# Nanobody designs against a TerB family protein

The target is a TerB family tellurite resistance protein from Pectobacteriaceae: MSDANLKYAALVGLLSSLDDNVVTDEEYELIKNRNINNDVEQEDIIELIVIPWFKEYSFDAKGKVMQSLELAINNSNLDDVFNQVDFVFNCEVLDKKNFLVRIKSALDKYI

The starting binder is a nanobody of 119 residues: EVQLVESGGGLVQPGGSLRLSCAASGFTFSDYAMSWVRQAPGKGLEWIGRIRSSGDTKYNPSLKSLVTISRDNSKNTLYLQMNSLRAEDTATYYCARYVVPDPILTIIWGQGTTVTVSS

Predicted starting complex, target first:
Amino acid sequence: MSDANLKYAALVGLLSSLDDNVVTDEEYELIKNRNINNDVEQEDIIELIVIPWFKEYSFDAKGKVMQSLELAINNSNLDDVFNQVDFVFNCEVLDKKNFLVRIKSALDKYI
Amino acid sequence: EVQLVESGGGLVQPGGSLRLSCAASGFTFSDYAMSWVRQAPGKGLEWIGRIRSSGDTKYNPSLKSLVTISRDNSKNTLYLQMNSLRAEDTATYYCARYVVPDPILTIIWGQGTTVTVSS
């Protein structure tokens, strides 16, 4: 693991809530018909899956996630982060930076 | 307390077949996708595949023709059927449940069951 990957470890953990091996059958049923590359449906996926997990994180873990997000949003190449997660979606996330910005905006409400 | 106990390993000849079992306890088995992974001597972990409670499966493309994952939710049991075994399939096989606590991706697995493919 490179130093860059260590910086993003908490973000990879957060995004792993959407990993095909991690998502429960109940969670999958909530999002299976949503397109991750549709703006409204992307927001729905964040609210239905990502937010509930984040709310259960410890204070320190929430801080690490937010720091990791800030670093990633300012990075010009996000493939190293996203390729670490086998996302449950049938397609790639096209606008990775915008996805992270939306996640950060949603998480800001719970810190 | 979550427990996963693999069984069914042993010595098998090349070309042979084995069915491995994994007994699960300490959690609601039917809520979770379950996975098989393996580790050959001196090698890293290799993901084999996962199965959802619905029976929907996904496999490592390099192993897809050799394995079938199934589950019996009424018995809290996960299965791995392996066919046409080769020496390179010699490994310790683990059933696994992936979790992301606080947010560190963590694999919960058992002690494993060893499959040796040899003449």

Numbering runs sequentially along each chain, without an antibody scheme. All structures and effects on binding are computed estimates, untested by experiment.

The site includes the target loop from D20 to T24, helical residues beside it such as G13, S16 and D25, and a patch around W53, Y57 and S58. In the binder's CDR2, R50, R52 and K58 form salt bridges with acidic target residues, while its framework residues S35 and W47 hydrogen bond to target N21. The binder's CDR3 contributes packing through Y98, V100 and P103, and hydrogen bonds through D102.

## CDR3 along the target loop and helices

In the Y98->R variant, binding is predicted to be much weaker than in the starting design, which is the running best. Binder Y98 rests against target N21, and with arginine there the nanobody has no reliable placement. A flexible, charged side chain may be a poor substitute for the flat ring.

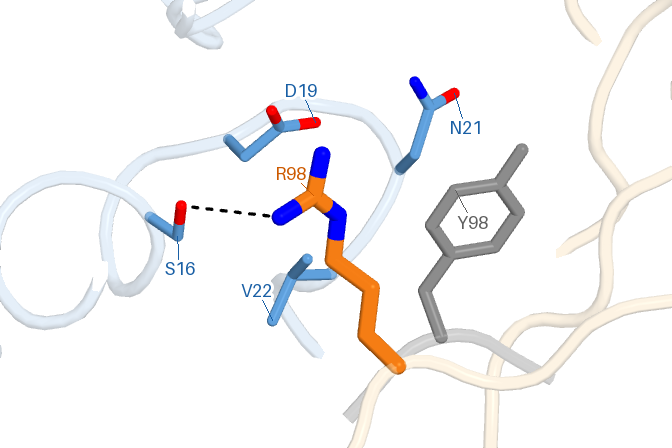
Y98->R near target S16, D19, N21 and V22, with the old side chain in gray, the new one in orange and target residues in blue. Each close-up shows one of several predicted models, with close polar atoms joined by dashes; the description keeps to bonds found in a majority of the models.

According to the structural model, Y98->I sharply decreases binding. The complex becomes too uncertain to show what replaces the contact with target N21. Isoleucine is hydrophobic but branched and shorter than tyrosine, which suggests that nonpolar character alone is not enough here.

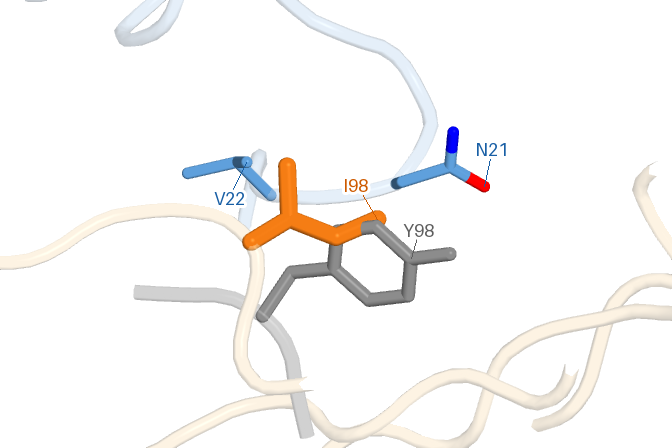
Y98->I beside target N21 and V22.

Consider V100->A, which is predicted to leave binding about the same. This CDR3 valine lies against target G13, S16 and V22, whereas alanine meets target W53. The new contact may offset those lost, but with no clear gain, valine stays.

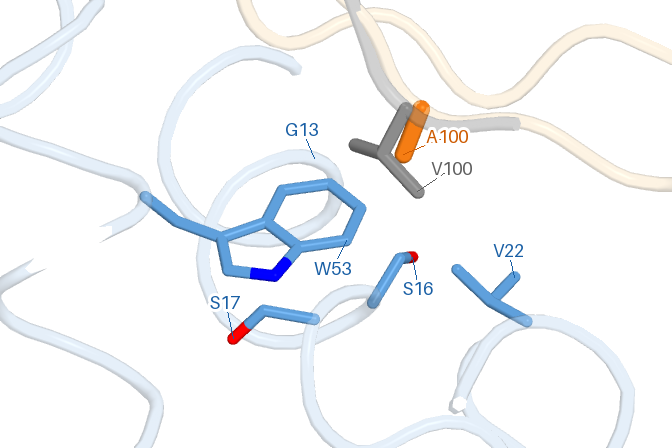
V100->A among target G13, S16, S17, V22 and W53.

With Y98->I and P103->I together, modelled binding is much weaker than in the running best. Binder Y98 contacts target N21 and binder P103 sits against target A10, G13, Y57 and V65, but neither isoleucine can be placed with confidence. Y98->I is already very costly alone, so this design says little about isoleucine at 103.

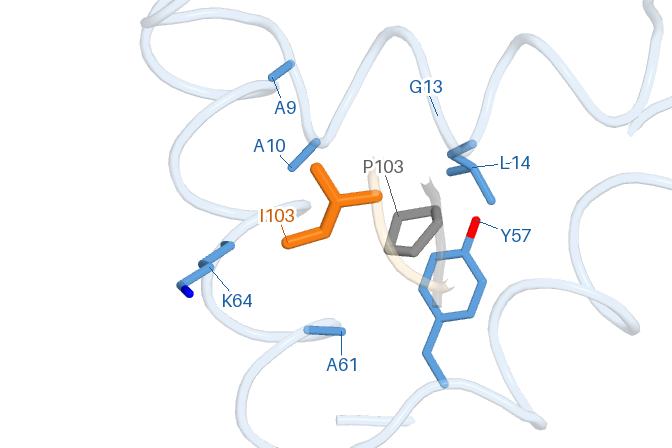
P103->I with target A9, A10, G13, L14, Y57, A61 and K64.

According to the model, Y98->F with L105->T greatly decreases binding. Phenylalanine removes the hydroxyl from the ring next to target N21, and threonine replaces a CDR3 leucine that only grazes target S16 and V22. No dependable arrangement emerges, and the loss cannot be assigned to either change.

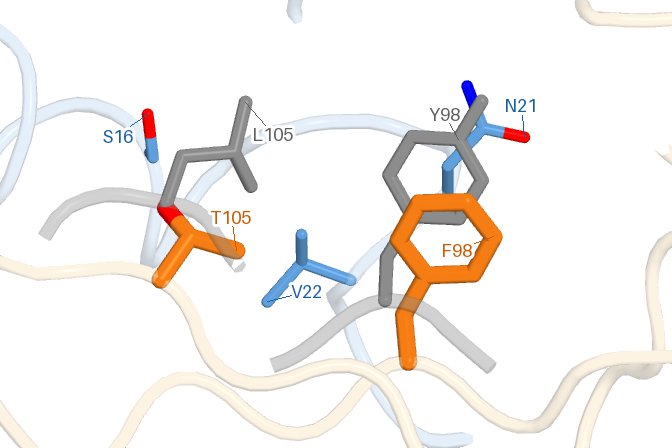
Y98->F and L105->T near target S16, N21 and V22.

## CDR2 at target D20 and the tip of CDR3

Consider R50->K, which is expected to worsen binding severely. Binder R50 forms a salt bridge with target D20, while the lysine design has no trustworthy bound structure. Since the positive charge is kept, the reach or broad hydrogen-bonding head of arginine may be what matters.

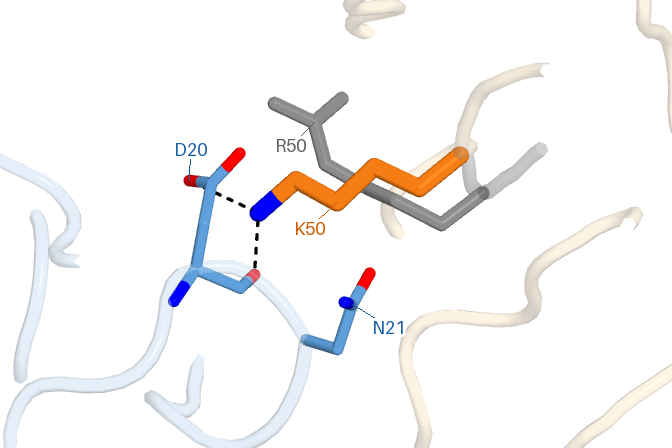
R50->K beside target D20 and N21.

In the P103->A variant, predicted binding is much stronger than in the running best. Alanine keeps proline's contacts with target A10, G13 and Y57 and gives up V65. Nearby, binder Y98 gains target V22, and binder V100 trades target G13 for S17 and W53. Removing proline's ring plausibly frees the backbone and lets CDR3 settle more closely. This design becomes the running best.

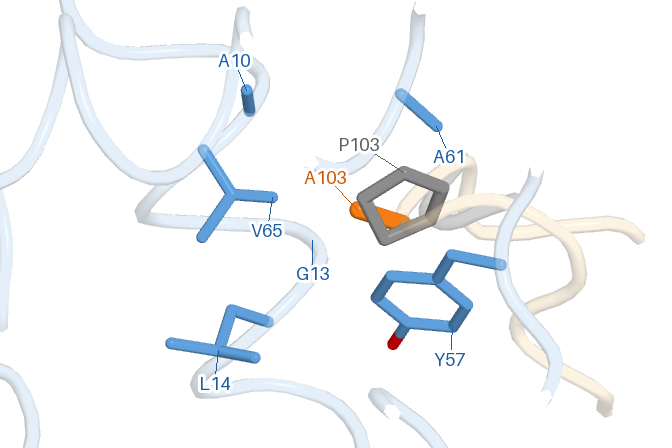
P103->A among target A10, G13, L14, Y57, A61 and V65.

According to the structural model, D102->K greatly decreases binding relative to the new running best. Binder D102 hydrogen bonds to the backbone and side chain of target S58 and touches target A61. Lysine is longer, opposite in charge and unable to accept hydrogen bonds, which may explain why no convincing complex is found.

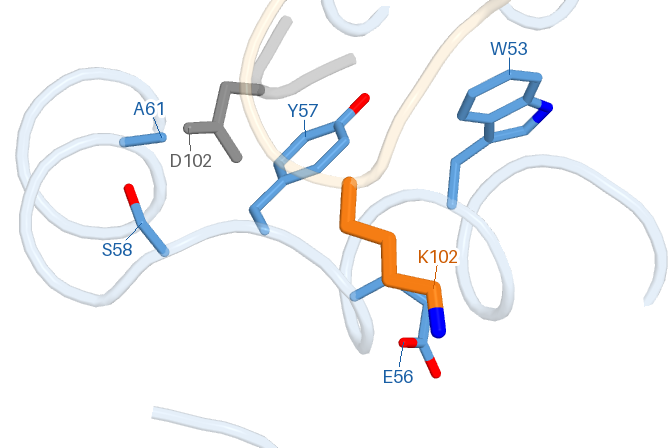
D102->K laid onto the earlier design's pose, with target W53, E56, Y57, S58 and A61.

Consider Y98->S with A103->H, a pair predicted to make binding far worse. Serine removes the ring lying on target N21 and V22, while histidine adds bulk where alanine meets target A10, G13 and Y57. Either could disturb the fit, but the binder's position is too uncertain to tell.

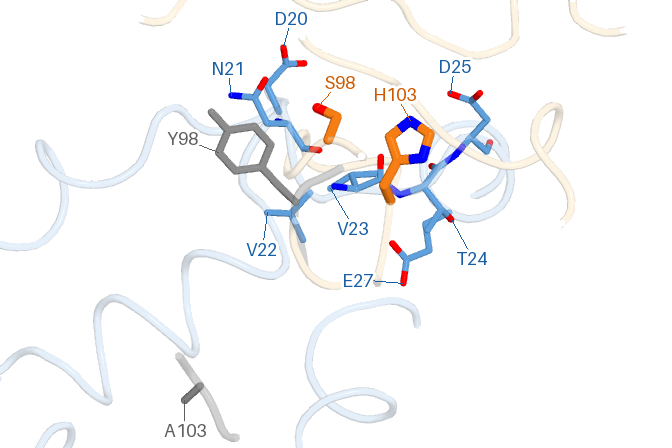
A103->H and Y98->S laid onto the earlier design's pose, with target D20 through D25 and E27.

In the D102->M variant, computed binding is much weaker than in the running best. Methionine lies along target Y57, S58 and A61 but loses aspartate's hydrogen bonds to S58. The backbone of binder V100 gains a hydrogen bond to target Y57 and binder L105 settles on target S16, while binder D31 loses its backbone bond to target D25. The added contacts apparently cannot replace the polar anchor at target S58.

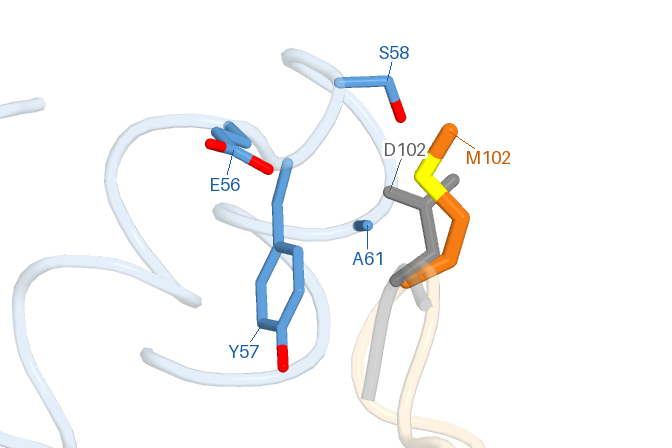
D102->M beside target E56, Y57, S58 and A61.

According to the model, R50->K also decreases binding with A103 in place. This time the complex can be read: lysine keeps the salt bridge to target D20 and presses against D20 and N21. However, binder S35 and W47 lose their hydrogen bonds to target N21, and binder A103 leaves target A10. Arginine seems to support the neighbouring bonds as well as supplying charge.

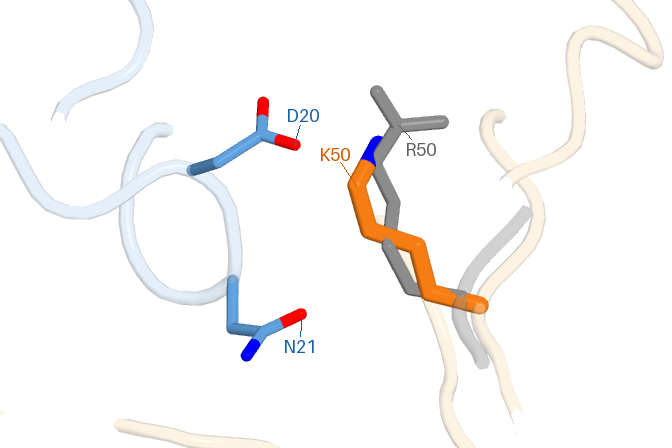
R50->K with target D20 and N21.

Consider D102->F, which is expected to worsen binding greatly. The model cannot settle on a bound arrangement. Phenylalanine's ring cannot reproduce aspartate's hydrogen bonds to target S58, so this result, like those for lysine and methionine, points to a need for a short, strong acceptor.

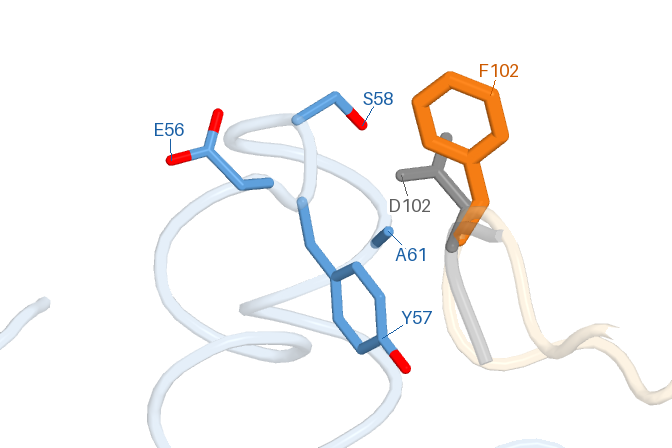
D102->F near target E56, Y57, S58 and A61.

## CDR1 and the other contacts around the target loop

With S30->G and D31->S, predicted binding is about as strong as in the running best. Binder position 30 only brushes target D25 with either residue. Position 31 bonds to target D25 backbone to backbone, which serine preserves. Serine also removes a negative charge close to target E26, with no evident benefit, and neither change is kept.

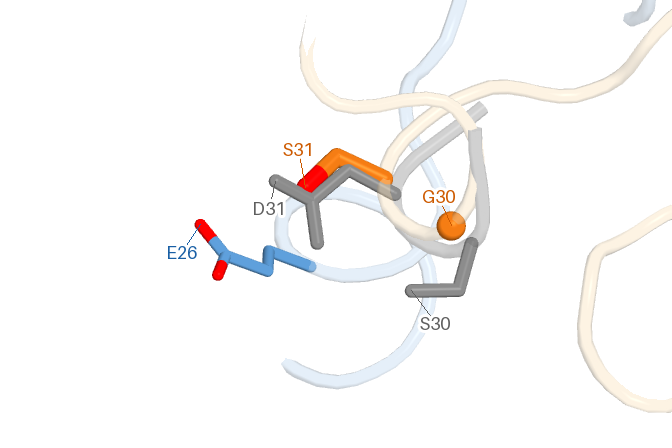
D31->S and S30->G with target E26.

According to the structural model, Y98->N strongly decreases binding. Binder Y98 spans target N21 and V22, and the asparagine design has no credible placement. A small amide probably cannot cover the same surface.

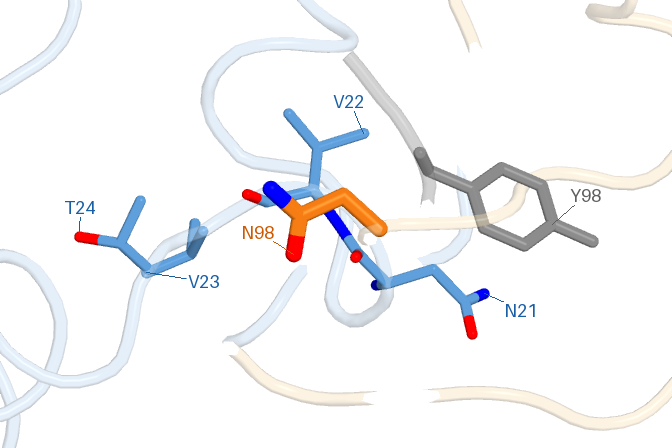
Y98->N laid onto the earlier design's pose, with target N21, V22, V23 and T24.

Consider R50->K with V100->Y, which together are predicted to make binding far worse. Lysine keeps the salt bridge to target D20 and adds a bond to its backbone, yet binder S35 and W47 again lose their bonds to target N21. Tyrosine retains valine's contacts with target S16, V22 and W53, exchanges S17 for G13 and hydrogen bonds to S16, while binder Y98 loses target V22. The larger ring may crowd its neighbour, but R50->K is harmful alone, so tyrosine's share is unknown.

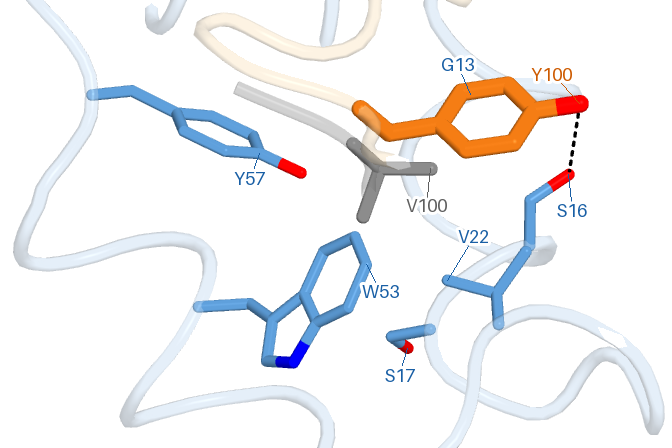
V100->Y among target G13, S16, S17, V22, W53 and Y57.

In the Y98->R variant, now carrying A103, modelled binding is weaker than in the running best. Arginine still lies on target N21 and V22 and adds a salt bridge to target D19. Elsewhere, binder S54 gains a backbone bond to target D25 and binder V100 reaches target G13. Against this, binder D31, W47 and R52 lose hydrogen bonds to target D25, N21 and the D20 backbone, respectively. The new salt bridge appears to come at the expense of the existing network.

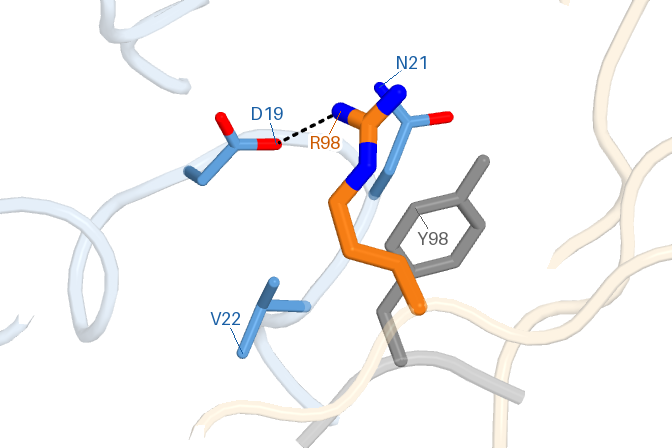
Y98->R beside target D19, N21 and V22.

According to the model, A33->P with V99->T increases binding. In CDR1, alanine hardly reaches target V23 and D25, whereas proline rests against target V23 and T24. In CDR3, threonine only skims target V22 and W53, as valine does. Binder V100 regains target G13, and binder A103 loses target A10. Proline's ring may fill space beside the target loop and stiffen CDR1, but neither change is tested alone, so the credit belongs to the pair. Both join A103 in the running best.

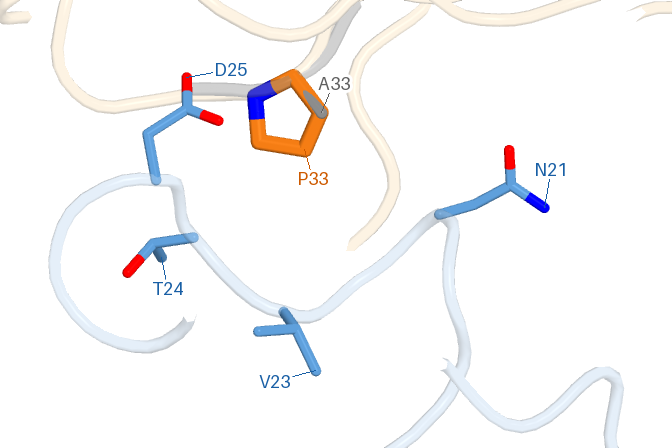
A33->P beside target N21, V23, T24 and D25.

Consider Y98->N on this new background, which is predicted to worsen binding. Asparagine keeps the contact with target N21 but no longer reaches V22. Binder W47 loses both its hydrogen bond and its packing with target N21, and binder V100 leaves target G13. Tyrosine thus seems to help seat its neighbours too.

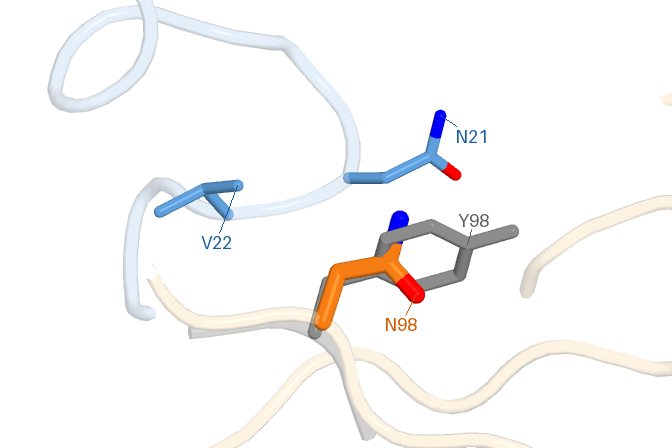
Y98->N beside target N21 and V22.

In the R50->Q variant, binding is expected to be weaker than in the running best. Neutral glutamine replaces the salt bridge to target D20 with hydrogen bonds to the D20 backbone and to target N21. Binder S35 loses its bond to N21, binder W47 its packing there, and binder K58 its salt bridge to target D86. As with lysine, new local contacts seem not to repay the disturbance around them.

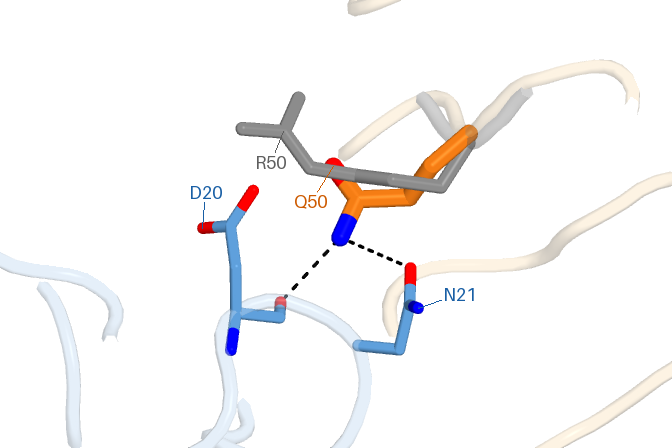
R50->Q beside target D20 and N21.

## The whole interface

The best design overall carries A33->P, V99->T and P103->A. It is predicted to bind much better than the start, and its interface is modelled with confidence.

Its sequence is: EVQLVESGGGLVQPGGSLRLSCAASGFTFSDYPMSWVRQAPGKGLEWIGRIRSSGDTKYNPSLKSLVTISRDNSKNTLYLQMNSLRAEDTATYYCARYTVPDAILTIIWGQGTTVTVSS

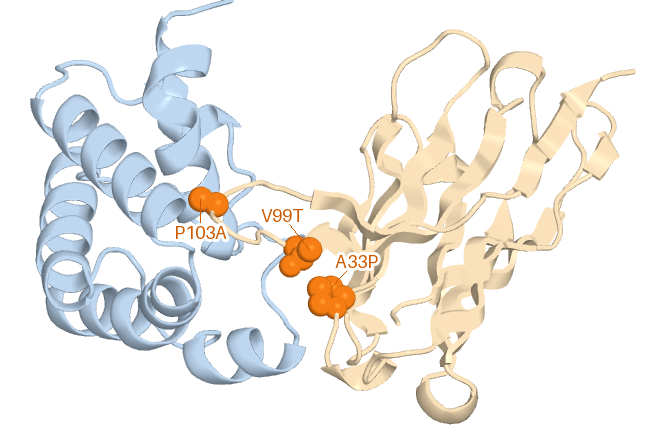
The final complex, with the target in pale blue, the binder in pale orange and the side chains that differ from the start as orange spheres.

The predictions favor a binder that holds the target's D20 to D25 stretch through a polar network. That means arginine at binder position 50, facing target D20, and tyrosine at 98, covering target N21 and V22. Binder S35, W47, R52, S53 and K58 also make polar contacts, though none is varied here. Lost contacts between the framework and target N21 recur in designs with weaker predicted binding, so they are worth checking after any nearby change.

Further along CDR3, the predictions favor aspartate at 102 to hydrogen bond with target S58, and a small alanine over proline at 103, against target G13 and Y57. A compact nonpolar residue suits binder position 100, where valine and alanine fare similarly on the starting background. Proline at 33 and threonine at 99 are favored as a pair, while binder positions 30 and 31 tolerate the smaller residues tried.

The changes to avoid, by these predictions, are lysine or glutamine at 50, nonaromatic replacements at 98, and long or bulky side chains at 102. An extra salt bridge or more packing is unlikely to help if it costs the hydrogen bonds around target N21 and S58.